The target is the bacterial chemotaxis protein CheW.

Target sequence: MLFLLLNIDNQLYAIASQQVVEVLSLVILKTLPHTPKYVAGVFNYRGSVVPVLDLCQLMHDRPCCEHFSTRIVLINHCGCDRNETSKSEMPHLVGLIAERVVETLQTSETEMVDPNIEVDAAPYLGKIILNAQRMIQCIRPEYLTVTGNQ

Starting minibinder sequence: NSKKKLKKRFYNIFFRFLQAFIERKKSEKSSDDAKKFLIKSAKKFFKLFKEALKTGDFEAFKKLLRKLAQ

A model of the two together, with the target as the first chain:
């Protein structure tokens, strides 16, 4: 299994690389009224309006720092992609702001631990990559909500 | 609500602390015993957190954090 590692508020997180469409430099976003604080705004990606979530704000209640390392990680939100069927796939794109894209990590199911914990305000928390070197929280992007409460 | 956000903050703080503890200990040249200790500690952390979510009593977590900080 291949993961993309992110720094979010000085903590390591992992997203399945198959859900990652592209990694972009931070761009100017158009803010939206009446959205949760972690909704940073929208931008135009190849003709589609894509919402962007600030993962530092979502997970740690503070906005990501705007450094040269800060990135928008573009993901396929539903995780089930019907590729060339229609343009409806573009409404499933979501940008995620992270303070650094660190590296890719190859792992096996033997290093994946299910904590079997439901944290009410954090349904996007997945399994944990745990080995002698690291403990990394996986994110389930399909459980991120653009319009949901925290 | 504020209770849900507090539980998320406790999880993030405890996870960060345990993650840093594991990274600190990986530099020590102890093979199987160090690995067993790290895995055992992580499992204990999640068990205690799950119990704290049920009861609302986070004192066992605070105790574990103080122990790991040393």
């Amino acid at each position: 299994m291949l993961f993309l590692l992110l720094n979010i508020d000085n903590q390591l997180y992992a997203i399945a690389s198959q859900q990652v469409v592209e990694v972009l430099s931070l761009v100017i976003l158009k803010t939206l009224p009446h959205t949760p604080k972690y909704v940073a705004g929208v931008f135009n990606y190849r003709g589609s309006v894509v919402p962007v979530l600030d993962l530092c704000q979502l997970m740690h209640d503070r906005p990501c720092c705007e450094h040269f390392s800060t990135r928008i990680v573009l993901i396929n939100h539903c995780g089930c992609d019907r590729n060339e069927t229609s343009k409806s796939e573009m409404p499933h794109l979501v940008g995620l702001i992270a303070e650094r894209v660190v590296e890719t990590l190859q792992t096996s199911e033997t290093e994946m631990v299910d904590p079997n914990i439901e944290v009410d305000a954090a349904p996007y928390l997945g399994k944990i990559i745990l080995n002698a070197q690291r403990m990394i929280q996986c994110i389930r992007p399909e459980y991120l909500t653009v319009t949901g409460n925290q | 609500n504020s209770k849900k956000k507090l539980k998320k903050r406790f999880y993030n703080i405890f996870f960060r602390f345990l993650q840093a503890f594991i990274e600190r200990k990986k530099s020590e040249k102890s093979s199987d015993d160090a690995k067993k200790f790290l895995i055992k500690s992580a499992k204990k952390f999640f068990k205690l957190f799950k119990e704290a979510l049920k009861t609302g009593d986070f004192e066992a977590f605070k105790k574990l954090l103080r122990k790991l900080a040393q």

All structures and binding effects described here come from computation rather than experiment.

## Mutant 1: Lys7Glu

Lys7Glu, in the binder's first helix, is predicted to be advantageous and gives the new running best. Lys7 only grazes target Val119 and Asp120, whereas Glu7 puts a negative charge near Asp120. Like charges ordinarily repel, so the contacts do not explain the gain.

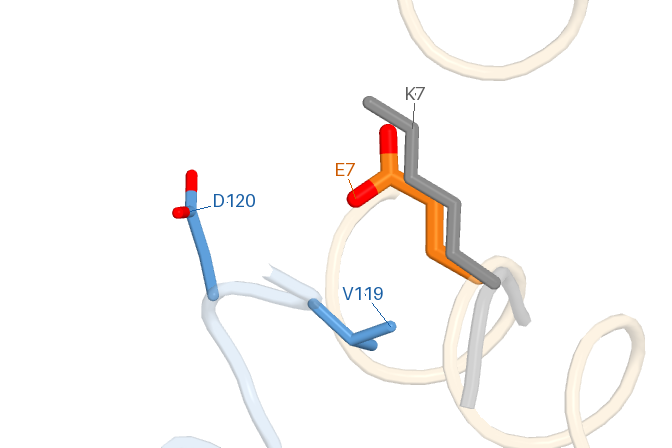
Lys7Glu beside target Val119 and Asp120, with the old side chain gray, the new one orange and target residues blue. Each close-up shows one of several predicted models, with close polar atoms joined by dashes; a bond that most other predictions lack is treated as absent in the text.

## Mutant 2: Lys26Gln and Ile39Glu

With Lys26Gln and Ile39Glu, predicted affinity decreases. Gln26 stays against target Gln133 but loses lysine's hydrogen bonds to the Ala132 and Gln133 backbone. In the second helix, Glu39 sets a charge against the target's nonpolar Val113. Either change could be responsible.

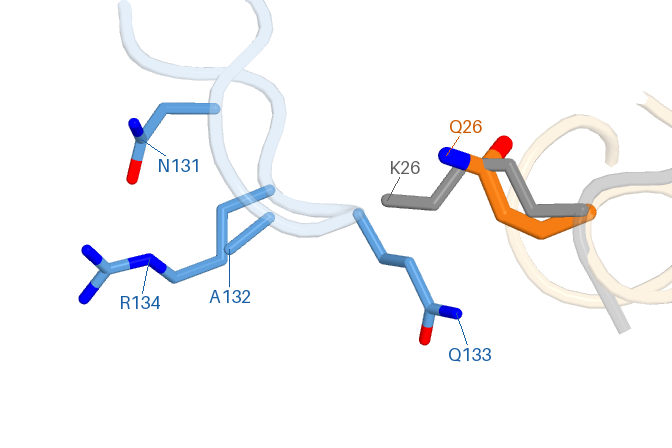
Lys26Gln with target Ala132 and Gln133.

## Mutant 3: Lys4Tyr and Tyr11Leu

Lys4Tyr and Tyr11Leu, both in the first helix, are together expected to hurt considerably. Tyr4 adds contact with target Ala121. Leu11 keeps target Leu125 but gives up Val119 and the hydrogen bond to Gln137, suggesting that a shorter, nonpolar side chain fits poorly here.

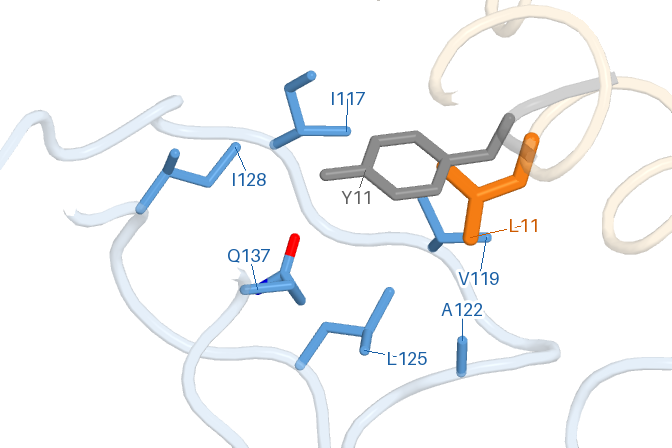
Tyr11Leu among target Val119, Leu125 and Gln137.

## Mutant 4: Lys8Arg and Arg9Leu

Combining Lys8Arg with Arg9Leu is predicted to destabilize the complex. Arg8 preserves the bonds to target Leu58 and Asp61 and trades Ala122 for Met59. Leu9 loses a marginal contact with the acidic target Asp61, so removing a nearby positive charge may contribute.

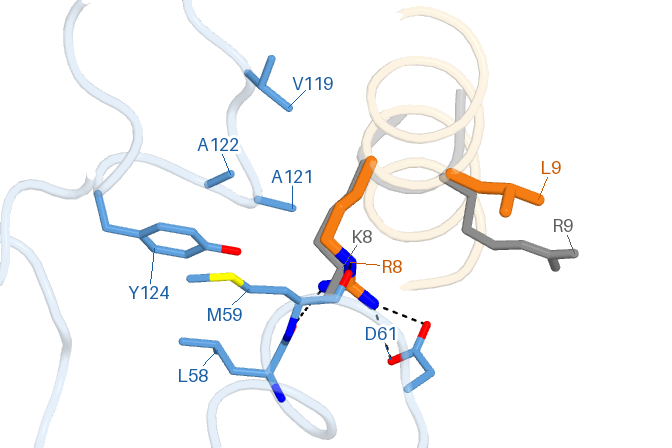
Lys8Arg and Arg9Leu near target Leu58, Met59 and Asp61.

## Mutant 5: Tyr11Phe and Phe46Tyr

Tyr11Phe with Phe46Tyr is predicted to be severely damaging. Phe11 still rests on target Val119 and Leu125 but lacks the hydroxyl that bonded to Gln137. Tyr46, in the second helix, loses target Met135. Both mutants at position 11 forfeit the Gln137 bond, making it a plausible cause, although neither isolates it.

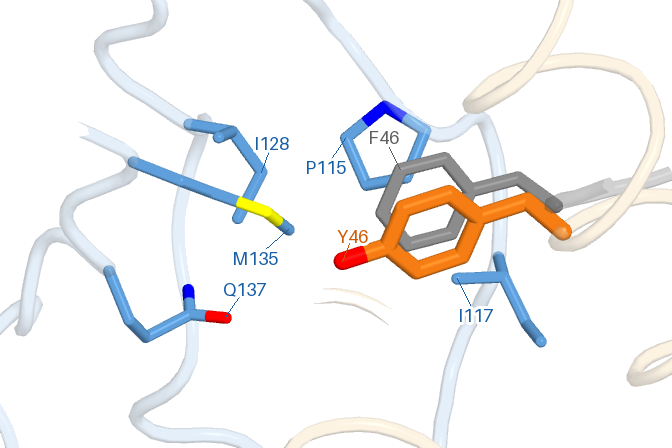
Phe46Tyr with target Pro115, Ile117, Ile128 and Met135.

## Mutant 6: Ile22Trp and Lys50Phe

The pair Ile22Trp and Lys50Phe is expected to reduce affinity. Ile22 is peripheral, while the larger Trp22 reaches target Leu130 and bonds to the Asn131 backbone. Phe50, however, loses lysine's contact with target Ile117 and its bond to the Asn116 backbone, which may outweigh that gain.

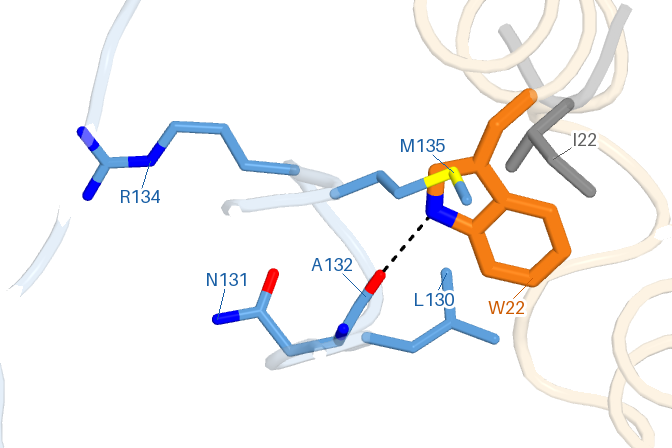
Ile22Trp beside target Leu130 and Asn131.

## Mutant 7: Phe15Met and Gln19Lys

When Phe15Met and Gln19Lys enter the first helix, predicted affinity decreases. The Phe15 ring spans target Ile128, Met135, Ile136 and Gln137; the flexible Met15 retains only Met135. Lys19 leaves target Met135 to bond with the Asn10 backbone. Both changes appear to loosen the hold on the target's strands.

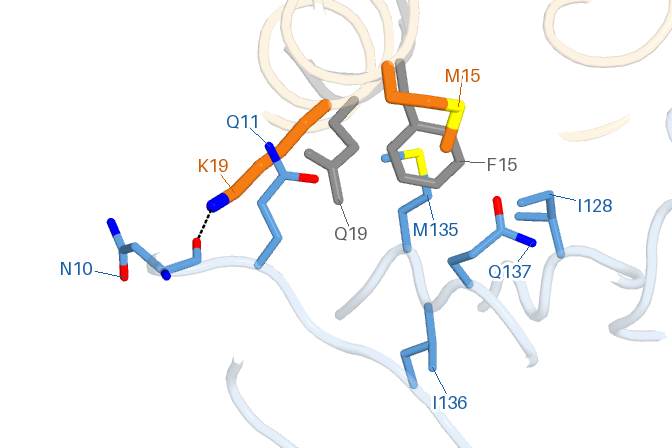
Phe15Met and Gln19Lys with target Asn10, Ile128, Met135 and Gln137.

## Mutant 8: Lys8Arg and Phe46Tyr

Together, Lys8Arg and Phe46Tyr are predicted to stabilize the complex, and both join the running best. Arg8 keeps the salt bridge to target Asp61 and moves its backbone hydrogen bond from Leu58 to Met59. Tyr46 holds target Pro115, Ile117 and Ile128 but not Met135. These modest differences do not clearly explain the gain, though the result casts suspicion on the earlier partner substitutions, Arg9Leu and Tyr11Phe.

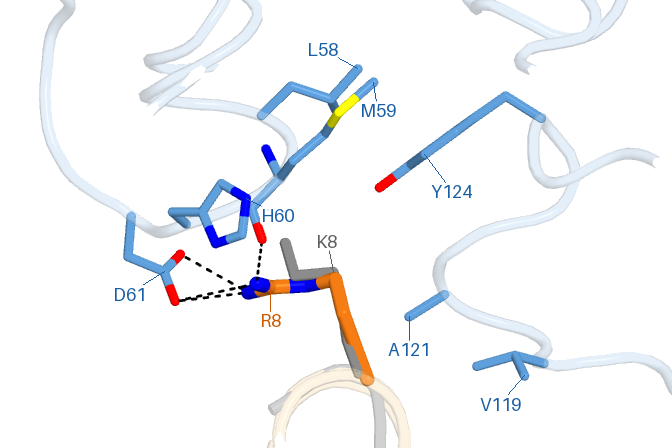
Lys8Arg near target Leu58, Met59 and Asp61.

## Mutant 9: Phe15Tyr

Phe15Tyr is expected to hurt. Tyr15 gains hydrogen bonds to the backbone of target Leu12 and Gln137, but its ring leaves Ile128 and Ile136 for Gln11 and Tyr13. Binder Tyr11 also loses target Val119. The new bonds may not repay the lost hydrophobic packing.

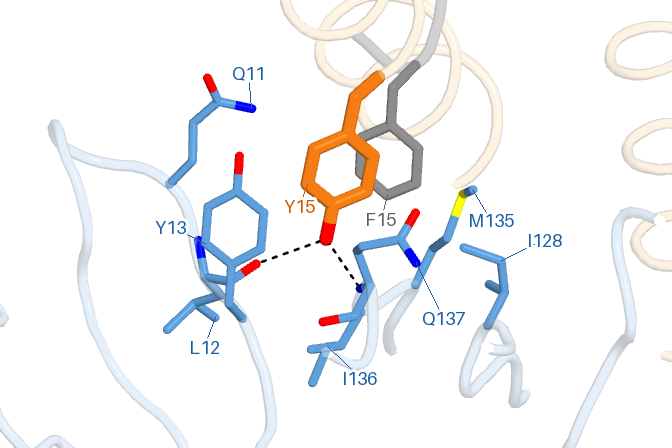
Phe15Tyr among target Leu12, Tyr13, Ile128 and Gln137.

## Mutant 10: Leu18Val and Lys35Tyr

Leu18Val with Lys35Tyr is predicted to be highly damaging. In the running best, Leu18 lies against target Met135 and Lys35 forms a salt bridge with target Glu111. Shortening one and neutralizing the other could disrupt both contacts, but the mutant cannot be placed reliably on CheW, so the cause is uncertain.

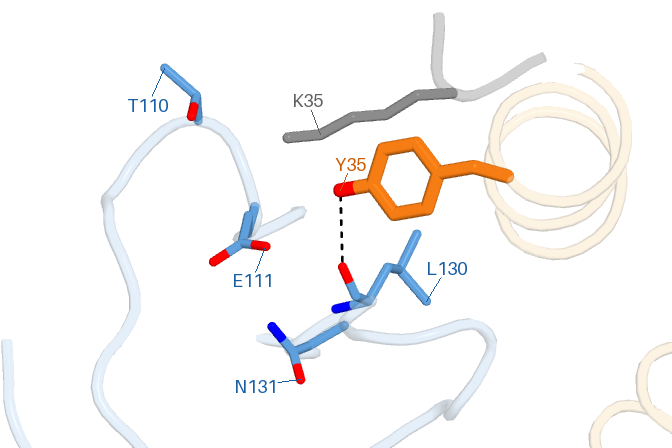
Lys35Tyr with target Thr110, Glu111 and Leu130.

## Mutant 11: Phe15Tyr and Ser31Gln

Phe15Tyr accompanied by Ser31Gln is expected to enhance affinity, and this mutant becomes the running best. Ser31 has no stable partner, whereas the longer Gln31 reaches from the second helix to the backbone of target Thr110 and Leu130. The binder shifts: Tyr15 bonds to the backbone of target Met135 and Gln137, and Glu7 to that of target Asp120. Since Phe15Tyr alone is unfavorable, Ser31Gln makes the difference, perhaps by supporting a position that suits the tyrosine.

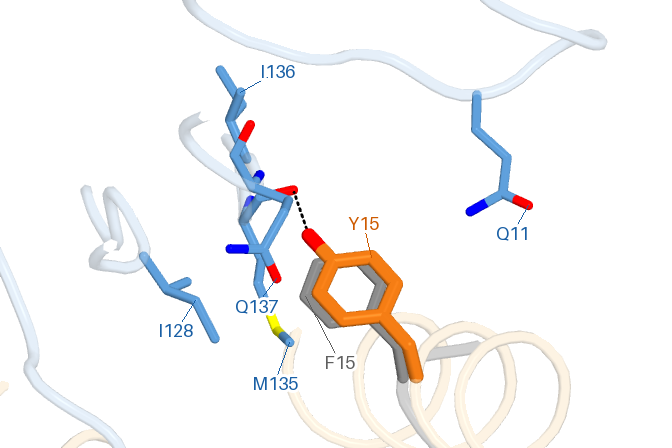
Phe15Tyr beside target Met135 and Gln137.

## Mutant 12: Lys26Met and Leu38Val

Lys26Met and Leu38Val are predicted to be tolerated, with essentially no net change, and the running best stands. Lys26 only skirts the target, and Met26 makes no lasting contact. Val38 exchanges target Pro115, Ile128 and Met135 for Val113 and Leu130, possibly an even trade of hydrophobic surfaces.

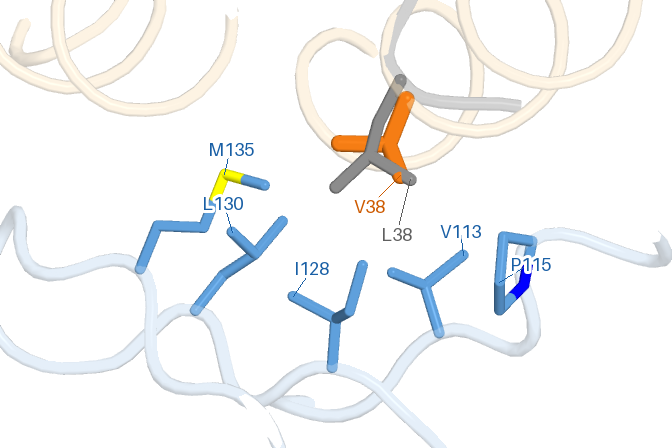
Leu38Val among target Val113, Pro115, Ile128, Leu130 and Met135.

## Mutant 13: Glu7Lys and Lys35Val

With Glu7Lys and Lys35Val, predicted affinity decreases sharply. No dependable bound arrangement emerges, leaving only the old contacts as clues. Glu7 bonds to the backbone of target Asp120 and Ala121, and Lys35 to that of target Thr110. A reversed charge and a short nonpolar side chain probably cannot reproduce these bonds.

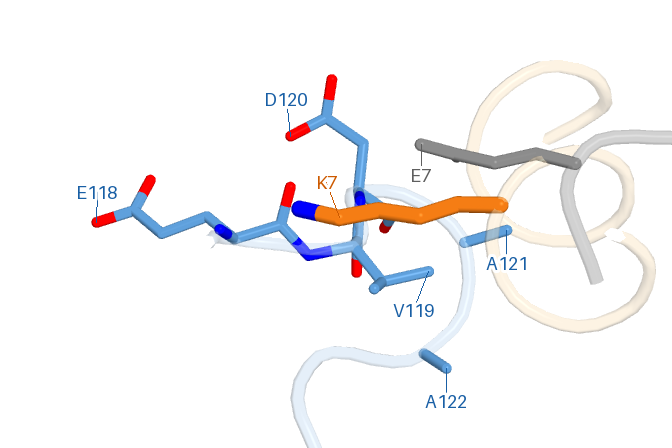
Glu7Lys, superimposed on the running best's pose, near target Val119, Asp120 and Ala121.

## Mutant 14: Arg8Lys and Ala42Arg

Arg8Lys plus Ala42Arg is predicted to destabilize the complex greatly, and the binder's placement is again unresolved. Arg8 engages target Leu58 and Asp61, as lysine does in earlier designs. Ala42Arg is therefore the likelier cause, putting a bulky, charged group where alanine sits against target Ile117.

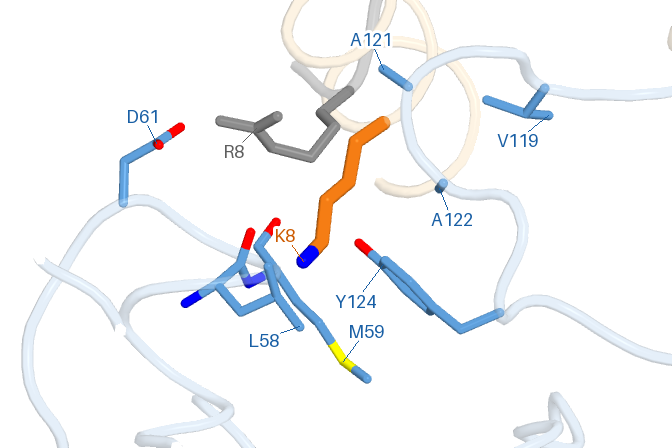
Arg8Lys, superimposed on the running best's pose, near target Leu58, Asp61 and Ala121.

## Mutant 15: Lys26Met and Phe49Met

Lys26Met with Phe49Met is expected to help, and both pass into the running best. Unlike the loosely placed lysine, Met26 settles against target Leu130 and Gln133. Neither residue at position 49 engages CheW steadily, so any effect there is presumably indirect. Elsewhere, binder Phe14 gains target Ile117, and Arg8 loses its salt bridge but bonds to the target's Ala121 backbone. Met26 finds no partner in mutant 12, so its value may depend on context.

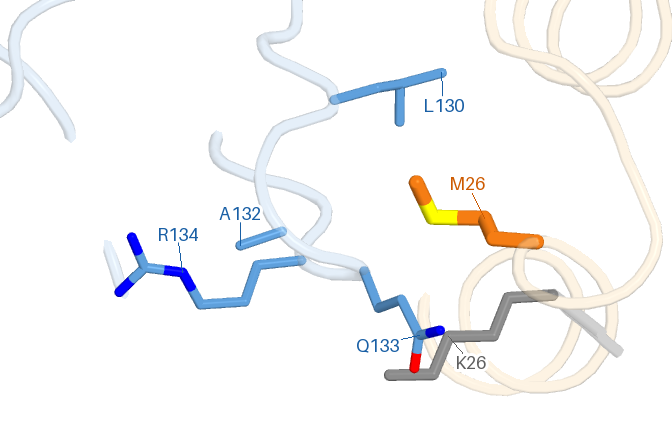
Lys26Met with target Leu130 and Gln133.

## Mutant 16: Asn12His and Tyr15Leu

Asn12His and Tyr15Leu are jointly expected to reduce affinity and are not kept. His12 replaces hydrogen bonds to target Met59 and His60 with bonds to Tyr13 and Tyr124, and packs more broadly. Leu15 loses tyrosine's bonds to the backbone of target Met135 and Gln137, along with its packing against Met135, which may be the greater cost.

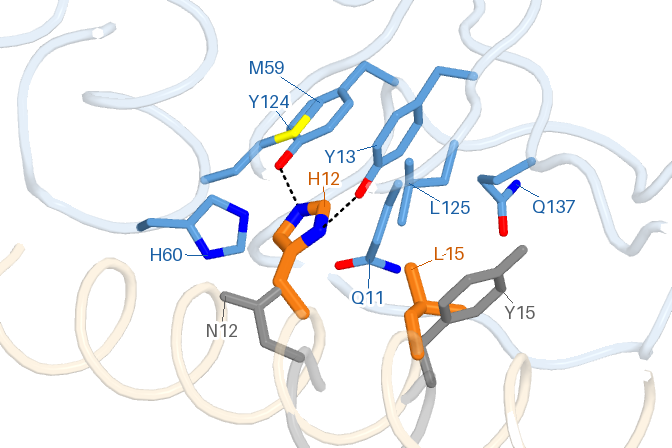
Asn12His and Tyr15Leu among target Tyr13, Met59, His60, Tyr124 and Gln137.

## The resulting design

Mutant 15 is the best design overall, with a confidently modelled interface and far better predicted binding than the start. It carries Lys7Glu, Lys8Arg, Phe15Tyr, Lys26Met, Ser31Gln, Phe46Tyr and Phe49Met.

Final sequence: NSKKKLERRFYNIFYRFLQAFIERKMSEKSQDDAKKFLIKSAKKFYKLMKEALKTGDFEAFKKLLRKLAQ

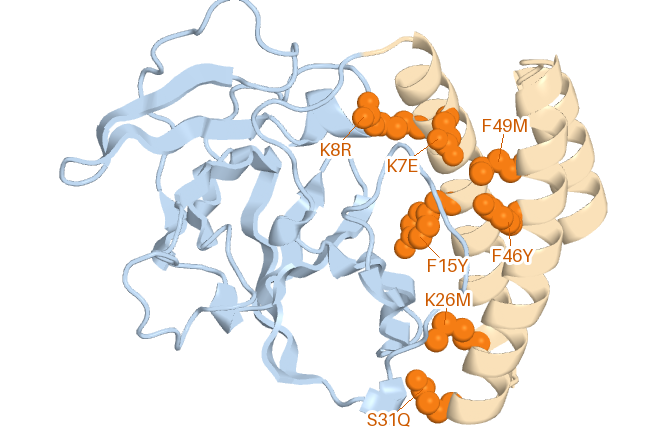
The final complex, with CheW pale blue, the binder pale orange and side chains that differ from the start as orange spheres.

The predictions favor a binder that covers CheW's hydrophobic strands and loops while hydrogen bonding to the exposed backbone around them. In the first helix, they favor tyrosine at 11 to reach target Gln137, an aromatic ring at 15 beside target Met135, and polar side chains (Glu7, Arg8, Asn12 and Gln19) that bond to backbone. Tyrosine at 15 is favored only alongside Gln31. Binder Leu18, Met26, Leu38 and Tyr46 supply packing across target Met135, Leu130, Ile128 and Ile117, while Gln31 and Lys35 tie the second helix to target backbone.

The predictions disfavor nonaromatic residues at 15, loss of the hydroxyl at 11, replacement of Lys35, a return to lysine at 7 and a large charged residue at 42. Most of these preferences come from paired substitutions, so their assignment to individual positions remains an inference.